# Reshaping a nanobody against a Phocaeicola vulgatus DUF3874 protein

The target is a DUF3874 domain-containing protein from Phocaeicola vulgatus, possibly just one domain of it, and the binder is a nanobody.

Target sequence: MRNDAFLRRPIEESLFYSCFSLPRDGEKFQRWTIGQIYEVMKKASPETMRDVKMRTFGKHLALMGVKKLHTRYGDQYLLNRL

Starting nanobody: QVQLQESGGGLVQPGGSLRLSCAASGLTSRVIIMSWYRQAPGKERELVATTFVRVNVTQYADSVKGRFTISRDNAKNTVSLQMNSLKPEDTAVYYCNLVALRGSTFESYWGQGTQVTVSS

Structure prediction before any mutation:
Amino acid sequence: MRNDAFLRRPIEESLFYSCFSLPRDGEKFQRWTIGQIYEVMKKASPETMRDVKMRTFGKHLALMGVKKLHTRYGDQYLLNRL
Amino acid sequence: QVQLQESGGGLVQPGGSLRLSCAASGLTSRVIIMSWYRQAPGKERELVATTFVRVNVTQYADSVKGRFTISRDNAKNTVSLQMNSLKPEDTAVYYCNLVALRGSTFESYWGQGTQVTVSS
């Protein structure tokens, strides 16, 4: 697969902010698992998500400053669906 | 009923330019992604250019970077592709794609395509 022939990183950041917003202090928020986030983004743009792995994208969300809750059953990210 | 209409294709010599346009009618949902794809005979469709409306970010395939420019008119839900320094390898049917958001549902719309032929 020629990744350089299509899109370059960090294009999934642009897609993420086309689907979600980060809650401001005091704003209501929803809880999203990485799997749920991934599915929304794949439905929005399968091409952008073709080479994006779920675990790697979860690490990327943390670097982008997306807050999360750690639970015994997995992480839940604090987001609002657009 | 949503319709996308591409225009601006045609026959051009190598080194020439064309400007493609895609106009949407009947669209009532919010466009979040505007893209151009192309498909040459016997090949798979490939992404050429895309723009993410909310964040105003544009990205291009490496094969067209520096030669093609995507632009949009938000007031008219129109997206354009300026294609300069055209090469025979750019010969393909070019398709417009719009992804829109209605509530929480994504809607993906495609035009019927416009032929671009670059031949000496």
């Amino acid at each position: 697969m020629r990744n350089d022939a299509f899109l370059r990183r960090p294009i999934e950041e642009s897609l993420f902010y086309s689907c979600f917003s980060l809650p401001r202090d005091g704003e209501k928020f929803q809880r999203w698992t990485i799997g749920q986030i991934y599915e929304v983004m794949k439905k929005a743009s399968p091409e952008t998500m073709r080479d994006v792995k779920m675990r790697t994208f979860g690490k990327h969300l943390a670097l982008m400053g997306v807050k999360k809750l750690h639970t015994r059953y997995g992480d839940q990210y604090l987001l609002n669906r657009l | 009923q949503v319709q996308l209409q591409e225009s601006g294709g045609g026959l051009v010599q190598p080194g020439g330019s064309l400007r493609l346009s895609c106009a949407a009618s009947g669209l009532t949902s919010r466009v979040i992604i505007m893209s151009w794809y192309r498909q040459a005979p016997g090949k798979e469709r490939e992404l050429v250019a895309t723009t993410f409306v909310r964040v105003n970010v544009t990205q291009y395939a490496d094969s067209v970077k520096g030669r093609f420019t995507i632009s949009r008119d938000n007031a008219k839900n129109t997206v354009s592709l300026q294609m300069n320094s055209l090469k025979p390898e750019d010969t393909a049917v070019y398709y417009c794609n719009l992804v829109a958001l209605r509530g929480s549902t994504f809607e993906s719309y495609w035009g019927q395509g416009t032929q671009v032929t670059v031949s000496s």

All structures and binding outcomes here are computational estimates, and none has been measured. Numbering runs sequentially along each chain, without an antibody scheme.

The nanobody sits mainly on CDR2 and CDR3. In CDR2, Thr50 and Gln59 rest against target Ile11, and Phe52 covers the helical patch of target Ile11, Ser14 and Leu15. Binder Val55 meets target Tyr17, whose backbone hydrogen-bonds to binder Arg54. In CDR3, Phe106 lies against target Cys19, Val40, Lys43 and Ala44, while the Ser104 backbone bonds to target Arg81. Framework Asp62 pairs with target Arg8 but also sits near the like-charged target Asp4.

Each step makes substitutions in the parent, the best nanobody so far, which is replaced only when a variant improves on it.

## Step 1

We begin with V57T in CDR2 and S104D and T105D in CDR3. Val57 grazes target Ser14, Ser104 bonds through its backbone to target Arg81, and Thr105 has no lasting contact. There is reason to expect that this set makes binding stronger, and it becomes the parent.

Thr57, shaped like valine but carrying a hydroxyl, hydrogen-bonds to target Ser14. Asp104 keeps the backbone bond and also packs against target Arg81, while Asp105 stays unengaged. The new bond and acidic groups near an arginine may both help, but their shares cannot be separated.

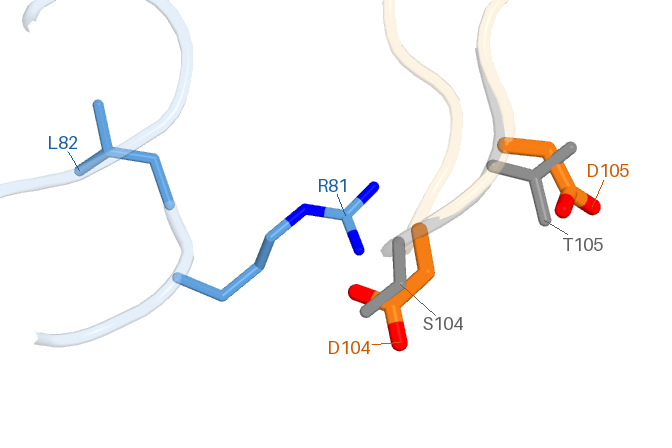
S104D and T105D beside target Arg81 and Leu82, with old side chains gray, new ones orange and target residues blue. Throughout, dashed lines are the polar contacts of just the one model drawn; the text goes by what most predictions agree on, which may be fewer bonds.

## Step 2

F52S, R54N and F106R replace both interface phenylalanines and the arginine touching target Tyr17 and Leu82. Our model estimates that they greatly diminish binding.

No reliable complex emerges. Serine probably leaves the target's Ile11–Leu15 patch uncovered, and Arg106 would bring positive charge toward target Lys43 and Arg81.

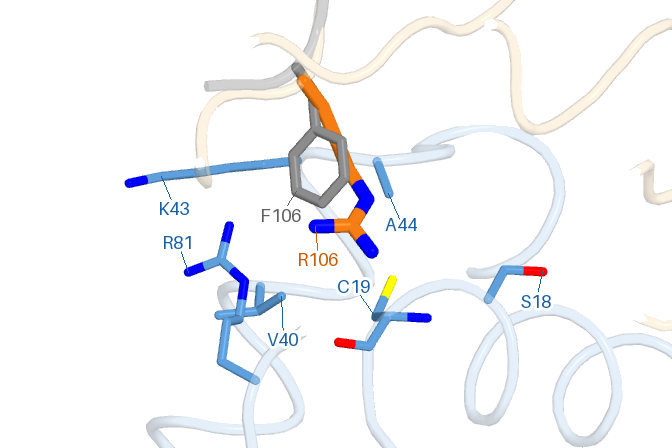
F106R, laid onto the parent's pose, with target Cys19, Val40, Lys43, Ala44 and Arg81.

## Step 3

L101E, G103S and F106P all fall in CDR3, where Leu101 and Gly103 brush target Leu82 and Phe106 lies against target Val40 and its neighbors. Following these substitutions, the nanobody is predicted to bind far less tightly.

Its position becomes uncertain. Glutamate is a poor partner for leucine, and losing glycine while gaining proline may distort the loop.

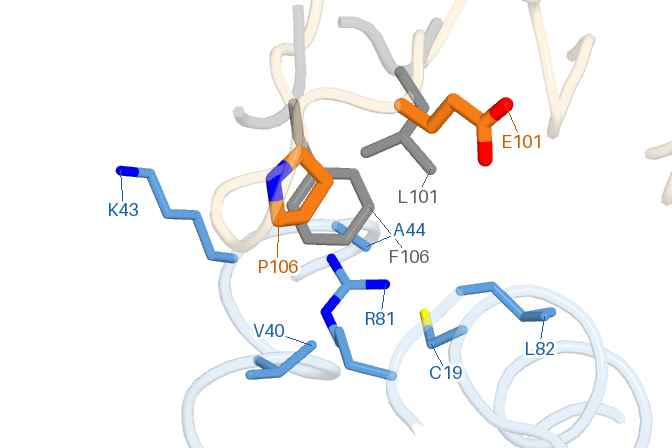
F106P and L101E with target Cys19, Val40, Lys43, Ala44, Arg81 and Leu82.

## Step 4

Next come Q59L and F106M. In the parent, Gln59 touches target Ile11 and hydrogen-bonds to the target Arg9 backbone, while Phe106 spans target Cys19, Val40, Lys43 and Ala44. As a result of the pair, predicted affinity is lost.

Leu59 still meets target Ile11 but cannot make the bond, Met106 holds only target Ala44, and Asp104 stops packing against target Arg81. These losses plausibly add up.

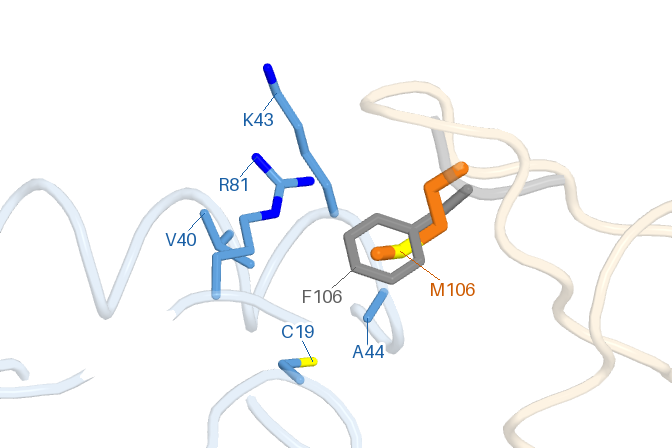
F106M with target Cys19, Val40, Lys43, Ala44 and Arg81.

## Step 5

D104G and F106V trim the CDR3 side chains lying against target Arg81 and the target's Cys19–Val40 patch. My guess from the modelling is that they leave binding about unchanged, so the parent stays.

Gly104 preserves the backbone bond, and Val106 keeps target Lys43 and Ala44. Binder Val99 now packs against target Ala44, and binder Leu101 against target Leu82, perhaps compensating for the missing ring.

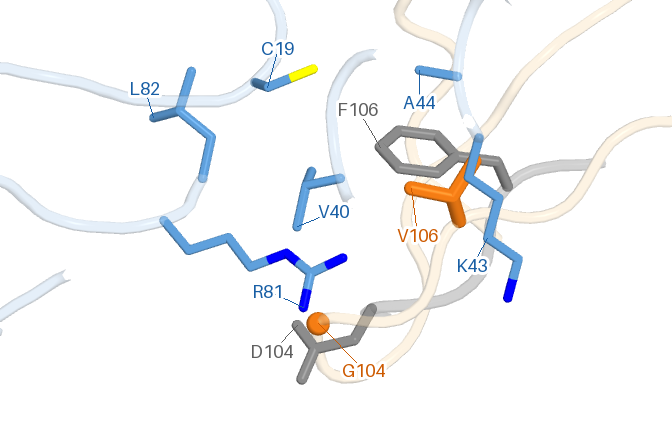
F106V and D104G with target Cys19, Val40, Lys43, Ala44, Arg81 and Leu82.

## Step 6

F52Y adds a hydroxyl to the ring on target Ile11, Ser14 and Leu15, and F106V shrinks the one by target Val40. There is reason to expect much weaker binding.

The model finds no convincing placement. Since Val106 is tolerated in step 5, albeit alongside Gly104, I suspect the tyrosine, whose hydroxyl may lack room or a partner.

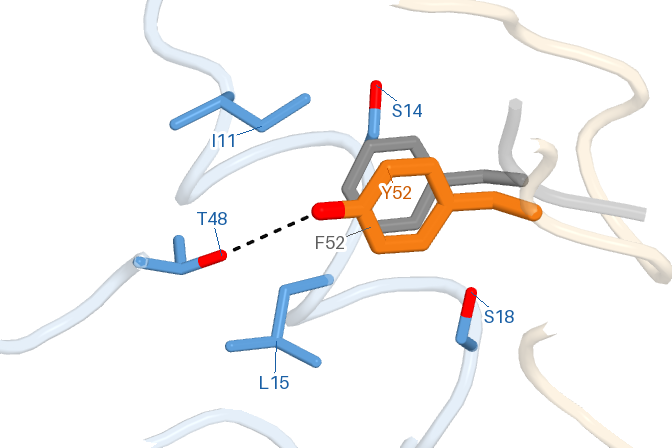
F52Y with target Ile11, Ser14, Leu15, Ser18 and Thr48.

## Step 7

I33Q changes a CDR1 residue that skims target Leu15, Ala44 and Ser45, while D104N and F106L alter the contacts with target Arg81 and the Cys19–Val40 patch. Our model estimates sharply diminished binding.

The docking is unresolved, so contacts offer no explanation. Polar glutamine may be unwelcome in a largely nonpolar spot.

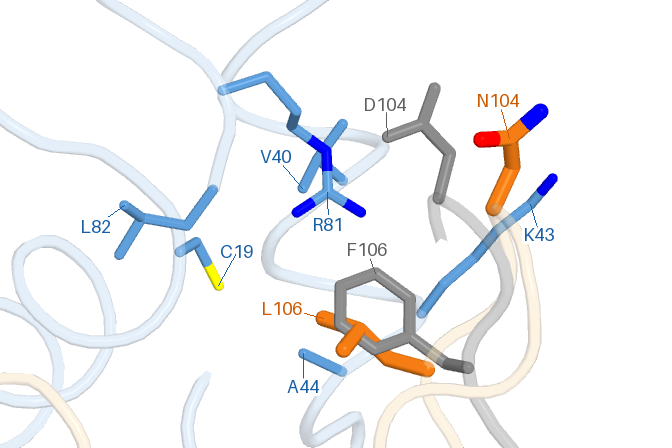
F106L and D104N with target Cys19, Val40, Lys43, Ala44, Arg81 and Leu82.

## Step 8

F52T removes the ring from target Ile11, Ser14 and Leu15, and D104G removes the side chain against target Arg81. Following both, the nanobody is expected to bind much less tightly.

No dependable arrangement appears. Gly104 is tolerated in step 5, which points toward threonine, probably too small to cover this helical surface.

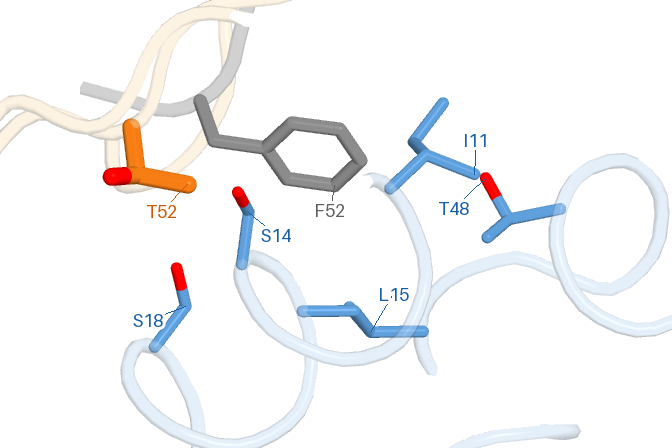
F52T with target Ile11, Ser14, Leu15, Ser18 and Thr48.

## Step 9

I33V shortens the residue near target Leu15, Ala44 and Ser45, and R54Q replaces the arginine touching target Tyr17 and Leu82. As a result, a great deal of predicted affinity is lost.

The complex is too uncertain to interpret. Glutamine may bridge those target residues poorly, or Ile33 may matter more than its light contacts suggest.

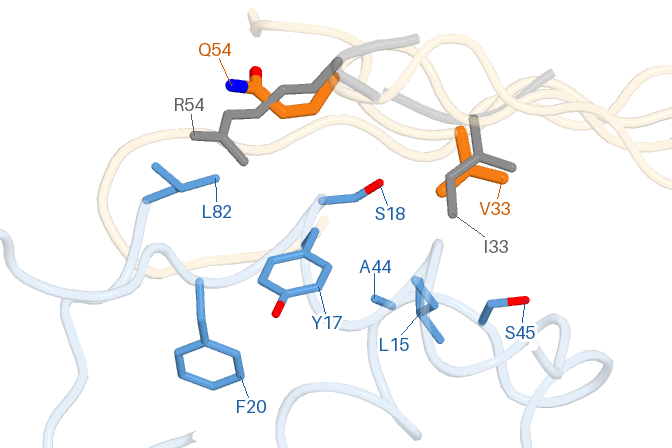
R54Q and I33V with target Leu15, Tyr17, Ser18, Phe20, Ala44, Ser45 and Leu82.

## Step 10

I33T is paired with T50F. Ile33 lightly touches target Leu15, Ala44 and Ser45, and Thr50 rests on target Ile11. My guess from the predictions is that this weakens binding severely.

The nanobody has no well-defined seat. Phe50 could crowd target Ile11, while Thr33 gives up nonpolar bulk.

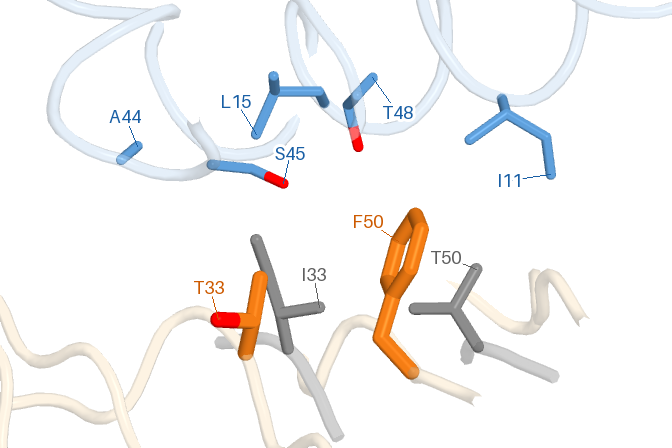
T50F and I33T with target Ile11, Leu15, Ala44, Ser45 and Thr48.

## Step 11

Here we have T57K, L101F and F106Y. Thr57 bonds to target Ser14, Leu101 grazes target Leu82, and Phe106 covers the Cys19–Val40 patch. There is reason to expect that binding becomes far weaker.

Lys57 only brushes target Ser14, Tyr106 retains just target Ala44, and Asp104 loses its packing on target Arg81. Phe101 does engage target Leu82, Val99 reaches target Ala44, and Asp105 forms a salt bridge with target Lys43. These gains apparently cannot offset a poorer overall fit.

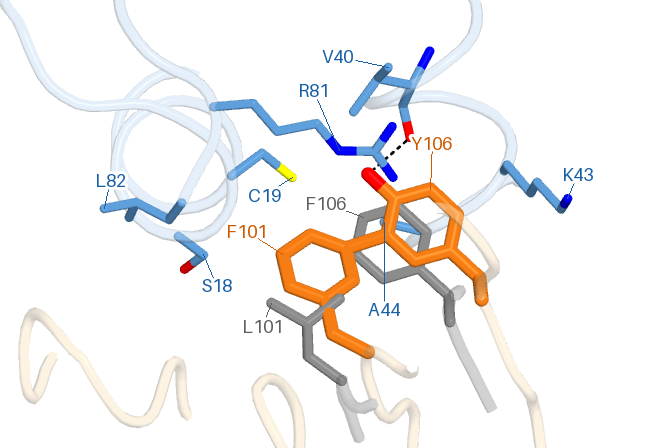
F106Y and L101F with target Ser18, Cys19, Val40, Lys43, Ala44, Arg81 and Leu82.

## Step 12

R54H and V55I change CDR2 neighbors: Arg54 contacts target Tyr17 and Leu82, and Val55 lies on target Ser14 and Tyr17. Our model estimates essentially no change in binding, and the parent is retained.

His54 keeps target Leu82 but lacks the backbone bond, while Ile55 matches valine's contacts. The hydrogen bond to target Ser14 passes from Thr57 to Gln59, and binder Trp110 picks up target Glu47. Arginine's bond thus seems dispensable when packing survives and other contacts compensate.

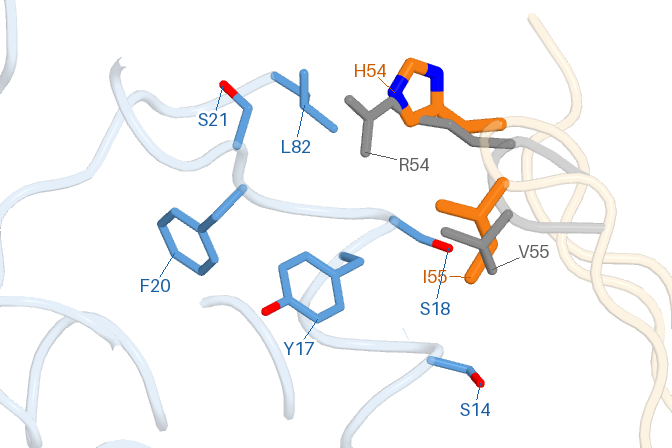
R54H and V55I with target Ser14, Tyr17, Ser18, Phe20, Ser21 and Leu82.

## Step 13

D104N and F106N put amides in place of the aspartate on target Arg81 and the ring on the Cys19–Val40 patch. Following them, the nanobody is predicted to bind less tightly.

Asn106 touches target Ala44 and hydrogen-bonds to target Arg81 and the Val40 backbone, but Asn104 scarcely reaches that arginine. Thr57 merely packs against target Ser14, while Ile33 and Val99 close on target Ala44. The new bonds seemingly fail to repay the lost bonds and nonpolar coverage.

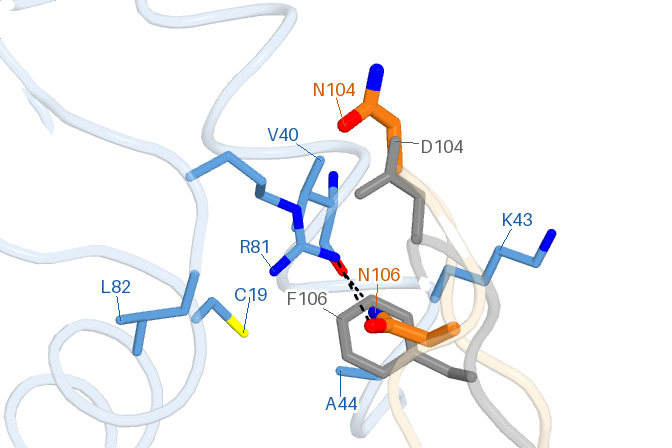
F106N and D104N with target Cys19, Val40, Lys43, Ala44, Arg81 and Leu82.

## Step 14

V55W enlarges the residue on target Ser14 and Tyr17, and F106V reduces the one by target Val40. As a result, modelled affinity drops steeply.

No credible binding mode remains. With Val106 and Ile55 each tolerated in other combinations, tryptophan's bulk is the likelier cause.

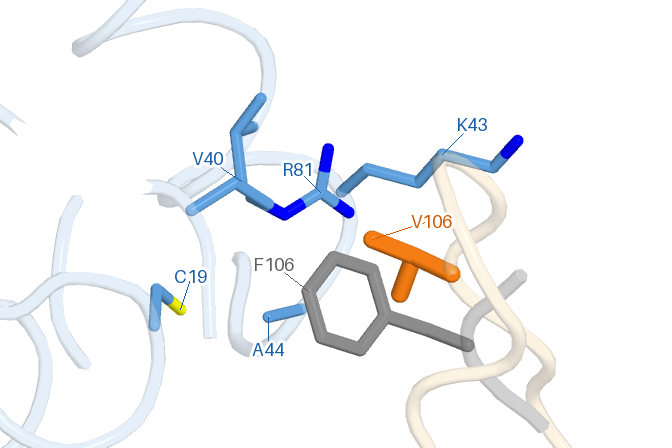
F106V with target Cys19, Val40, Lys43, Ala44 and Arg81.

## Step 15

T50D and L101P replace the threonine on target Ile11 and the leucine just touching target Leu82. My guess, going by the computation, is that they greatly weaken binding.

The model cannot place this variant with confidence. A charge against isoleucine would be costly, and proline could bend CDR3 unfavorably.

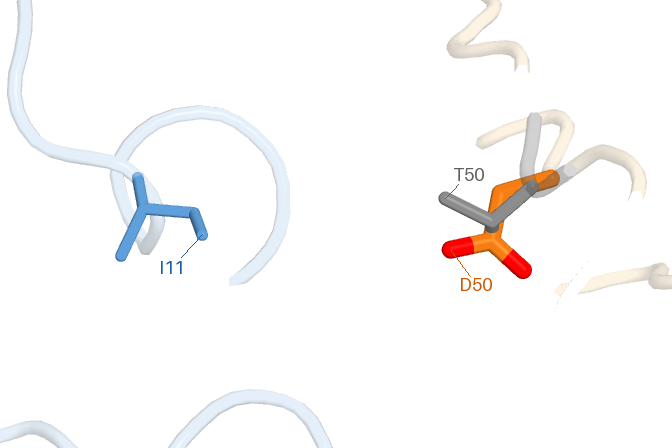
T50D beside target Ile11.

## Step 16

T57I, D104G and F106V change the residues contacting target Ser14, Arg81 and the Cys19–Val40 patch, respectively. There is reason to expect binding that is neither stronger nor weaker, so the parent stands.

Gly104 and Val106 behave as in step 5, and Ile57 packs against target Ser14. Binder Ile32 gains target Ser18, while Ile33 and Val99 gain target Ala44. Only T57I distinguishes this from step 5, suggesting that packing can replace the Thr57 bond in this background.

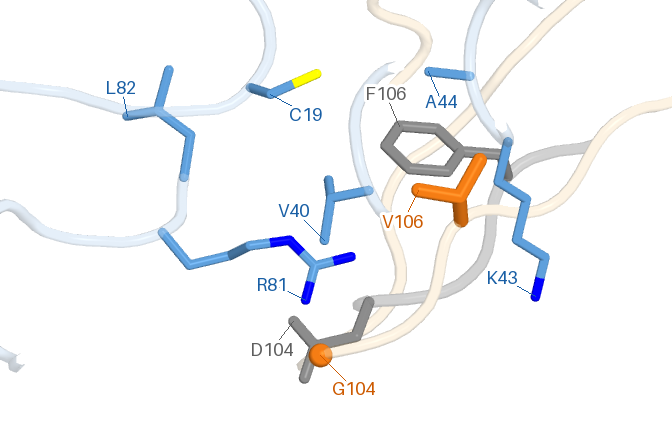
F106V and D104G with target Cys19, Val40, Lys43, Ala44, Arg81 and Leu82.

## Step 17

T50V and F52H alter the residues sharing target Ile11, and V99A shortens a CDR3 residue that grazes target Ala44. Our model estimates that binding is greatly diminished.

There is no trustworthy complex to inspect. Histidine, smaller and more polar than phenylalanine, may suit target Ile11 and Leu15 poorly, though its companions could contribute.

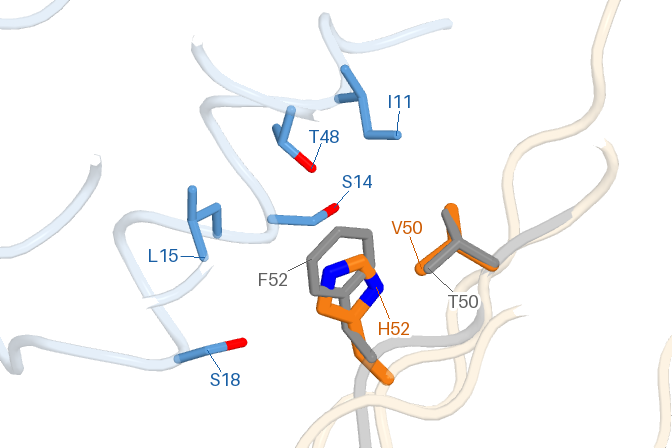
F52H and T50V, laid onto the parent's pose, with target Ile11, Ser14, Leu15, Ser18 and Thr48.

## Step 18

T28I changes a CDR1 residue with no persistent target contact, and L101I changes the leucine brushing target Leu82. Following these substitutions, the nanobody is predicted to bind more tightly, and it becomes the parent.

Ile101 packs against target Leu82 and binder Ile32 gains target Ser18, although Asp104 gives up its packing on target Arg81. Isoleucine's branching may fit better here, since Phe101 makes the same contact in a much poorer variant. Ile28 remains unengaged, but an indirect contribution is possible.

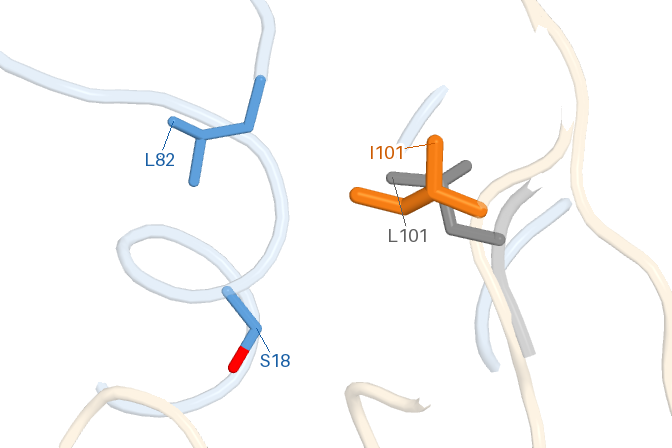
L101I with target Ser18 and Leu82.

## Step 19

F52W enlarges the ring on target Ile11, Ser14 and Leu15, and R54T shortens the residue touching target Tyr17 and Leu82. As a result, predicted affinity falls sharply, and the parent stays.

Trp52 keeps phenylalanine's partners, but Thr54 only skims target Tyr17 and Ser18, and Thr57 loses its bond to target Ser14. Threonine probably lacks the reach for target Leu82, and the larger ring may nudge CDR2 out of place.

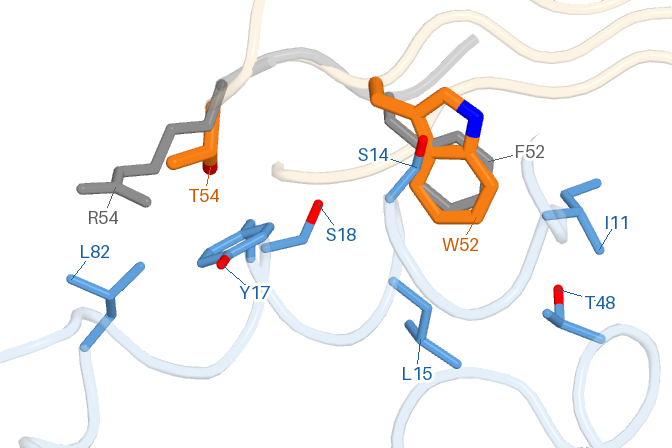
F52W and R54T with target Ile11, Ser14, Leu15, Tyr17, Ser18, Thr48 and Leu82.

## The best design and what the target wants

The best design comes from step 18 and carries T28I, V57T, L101I, S104D and T105D. It is predicted to bind far better than the starting nanobody, with moderate confidence in the modelled interface, which also includes framework Tyr37 against target Glu47.

Final nanobody: QVQLQESGGGLVQPGGSLRLSCAASGLISRVIIMSWYRQAPGKERELVATTFVRVNTTQYADSVKGRFTISRDNAKNTVSLQMNSLKPEDTAVYYCNLVAIRGDDFESYWGQGTQVTVSS

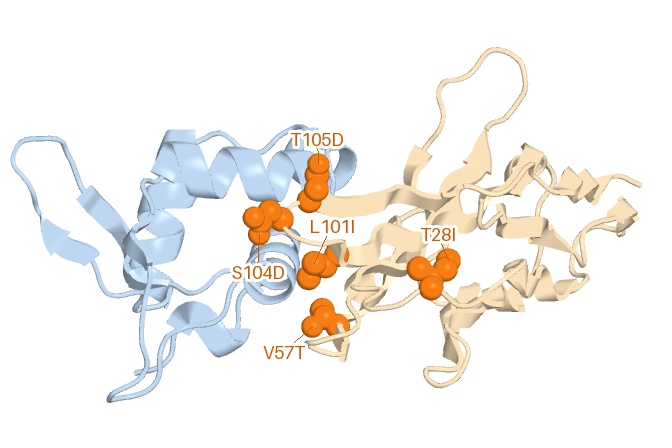
The whole final complex, target pale blue and binder pale orange, with side chains that differ from the start as orange spheres.

Because substitutions always come in groups, these preferences are inferences. In CDR2, the predictions favor phenylalanine at 52 over target Ile11, Ser14 and Leu15; every variant replacing it fares much worse. Position 54 seems to need a side chain that reaches target Leu82, either arginine or, alongside Ile55, histidine. Valine or isoleucine suits 55, and threonine at 57 can bond to target Ser14, with isoleucine also tolerated. Gln59 is worth keeping against target Ile11.

In CDR3, the predictions favor isoleucine at 101 against target Leu82, a backbone bond from 104 to target Arg81, and phenylalanine at 106 across target Cys19, Val40, Lys43 and Ala44. Valine at 106 holds level only in variants that also carry Gly104.

The predictions argue against disturbing binder Ile33 or Thr50, adding great bulk at 55, putting proline in CDR3, or placing polar and charged groups on the nonpolar patches. Above all, they favor snug nonpolar packing on the target's helices, with hydrogen bonds that add to that fit.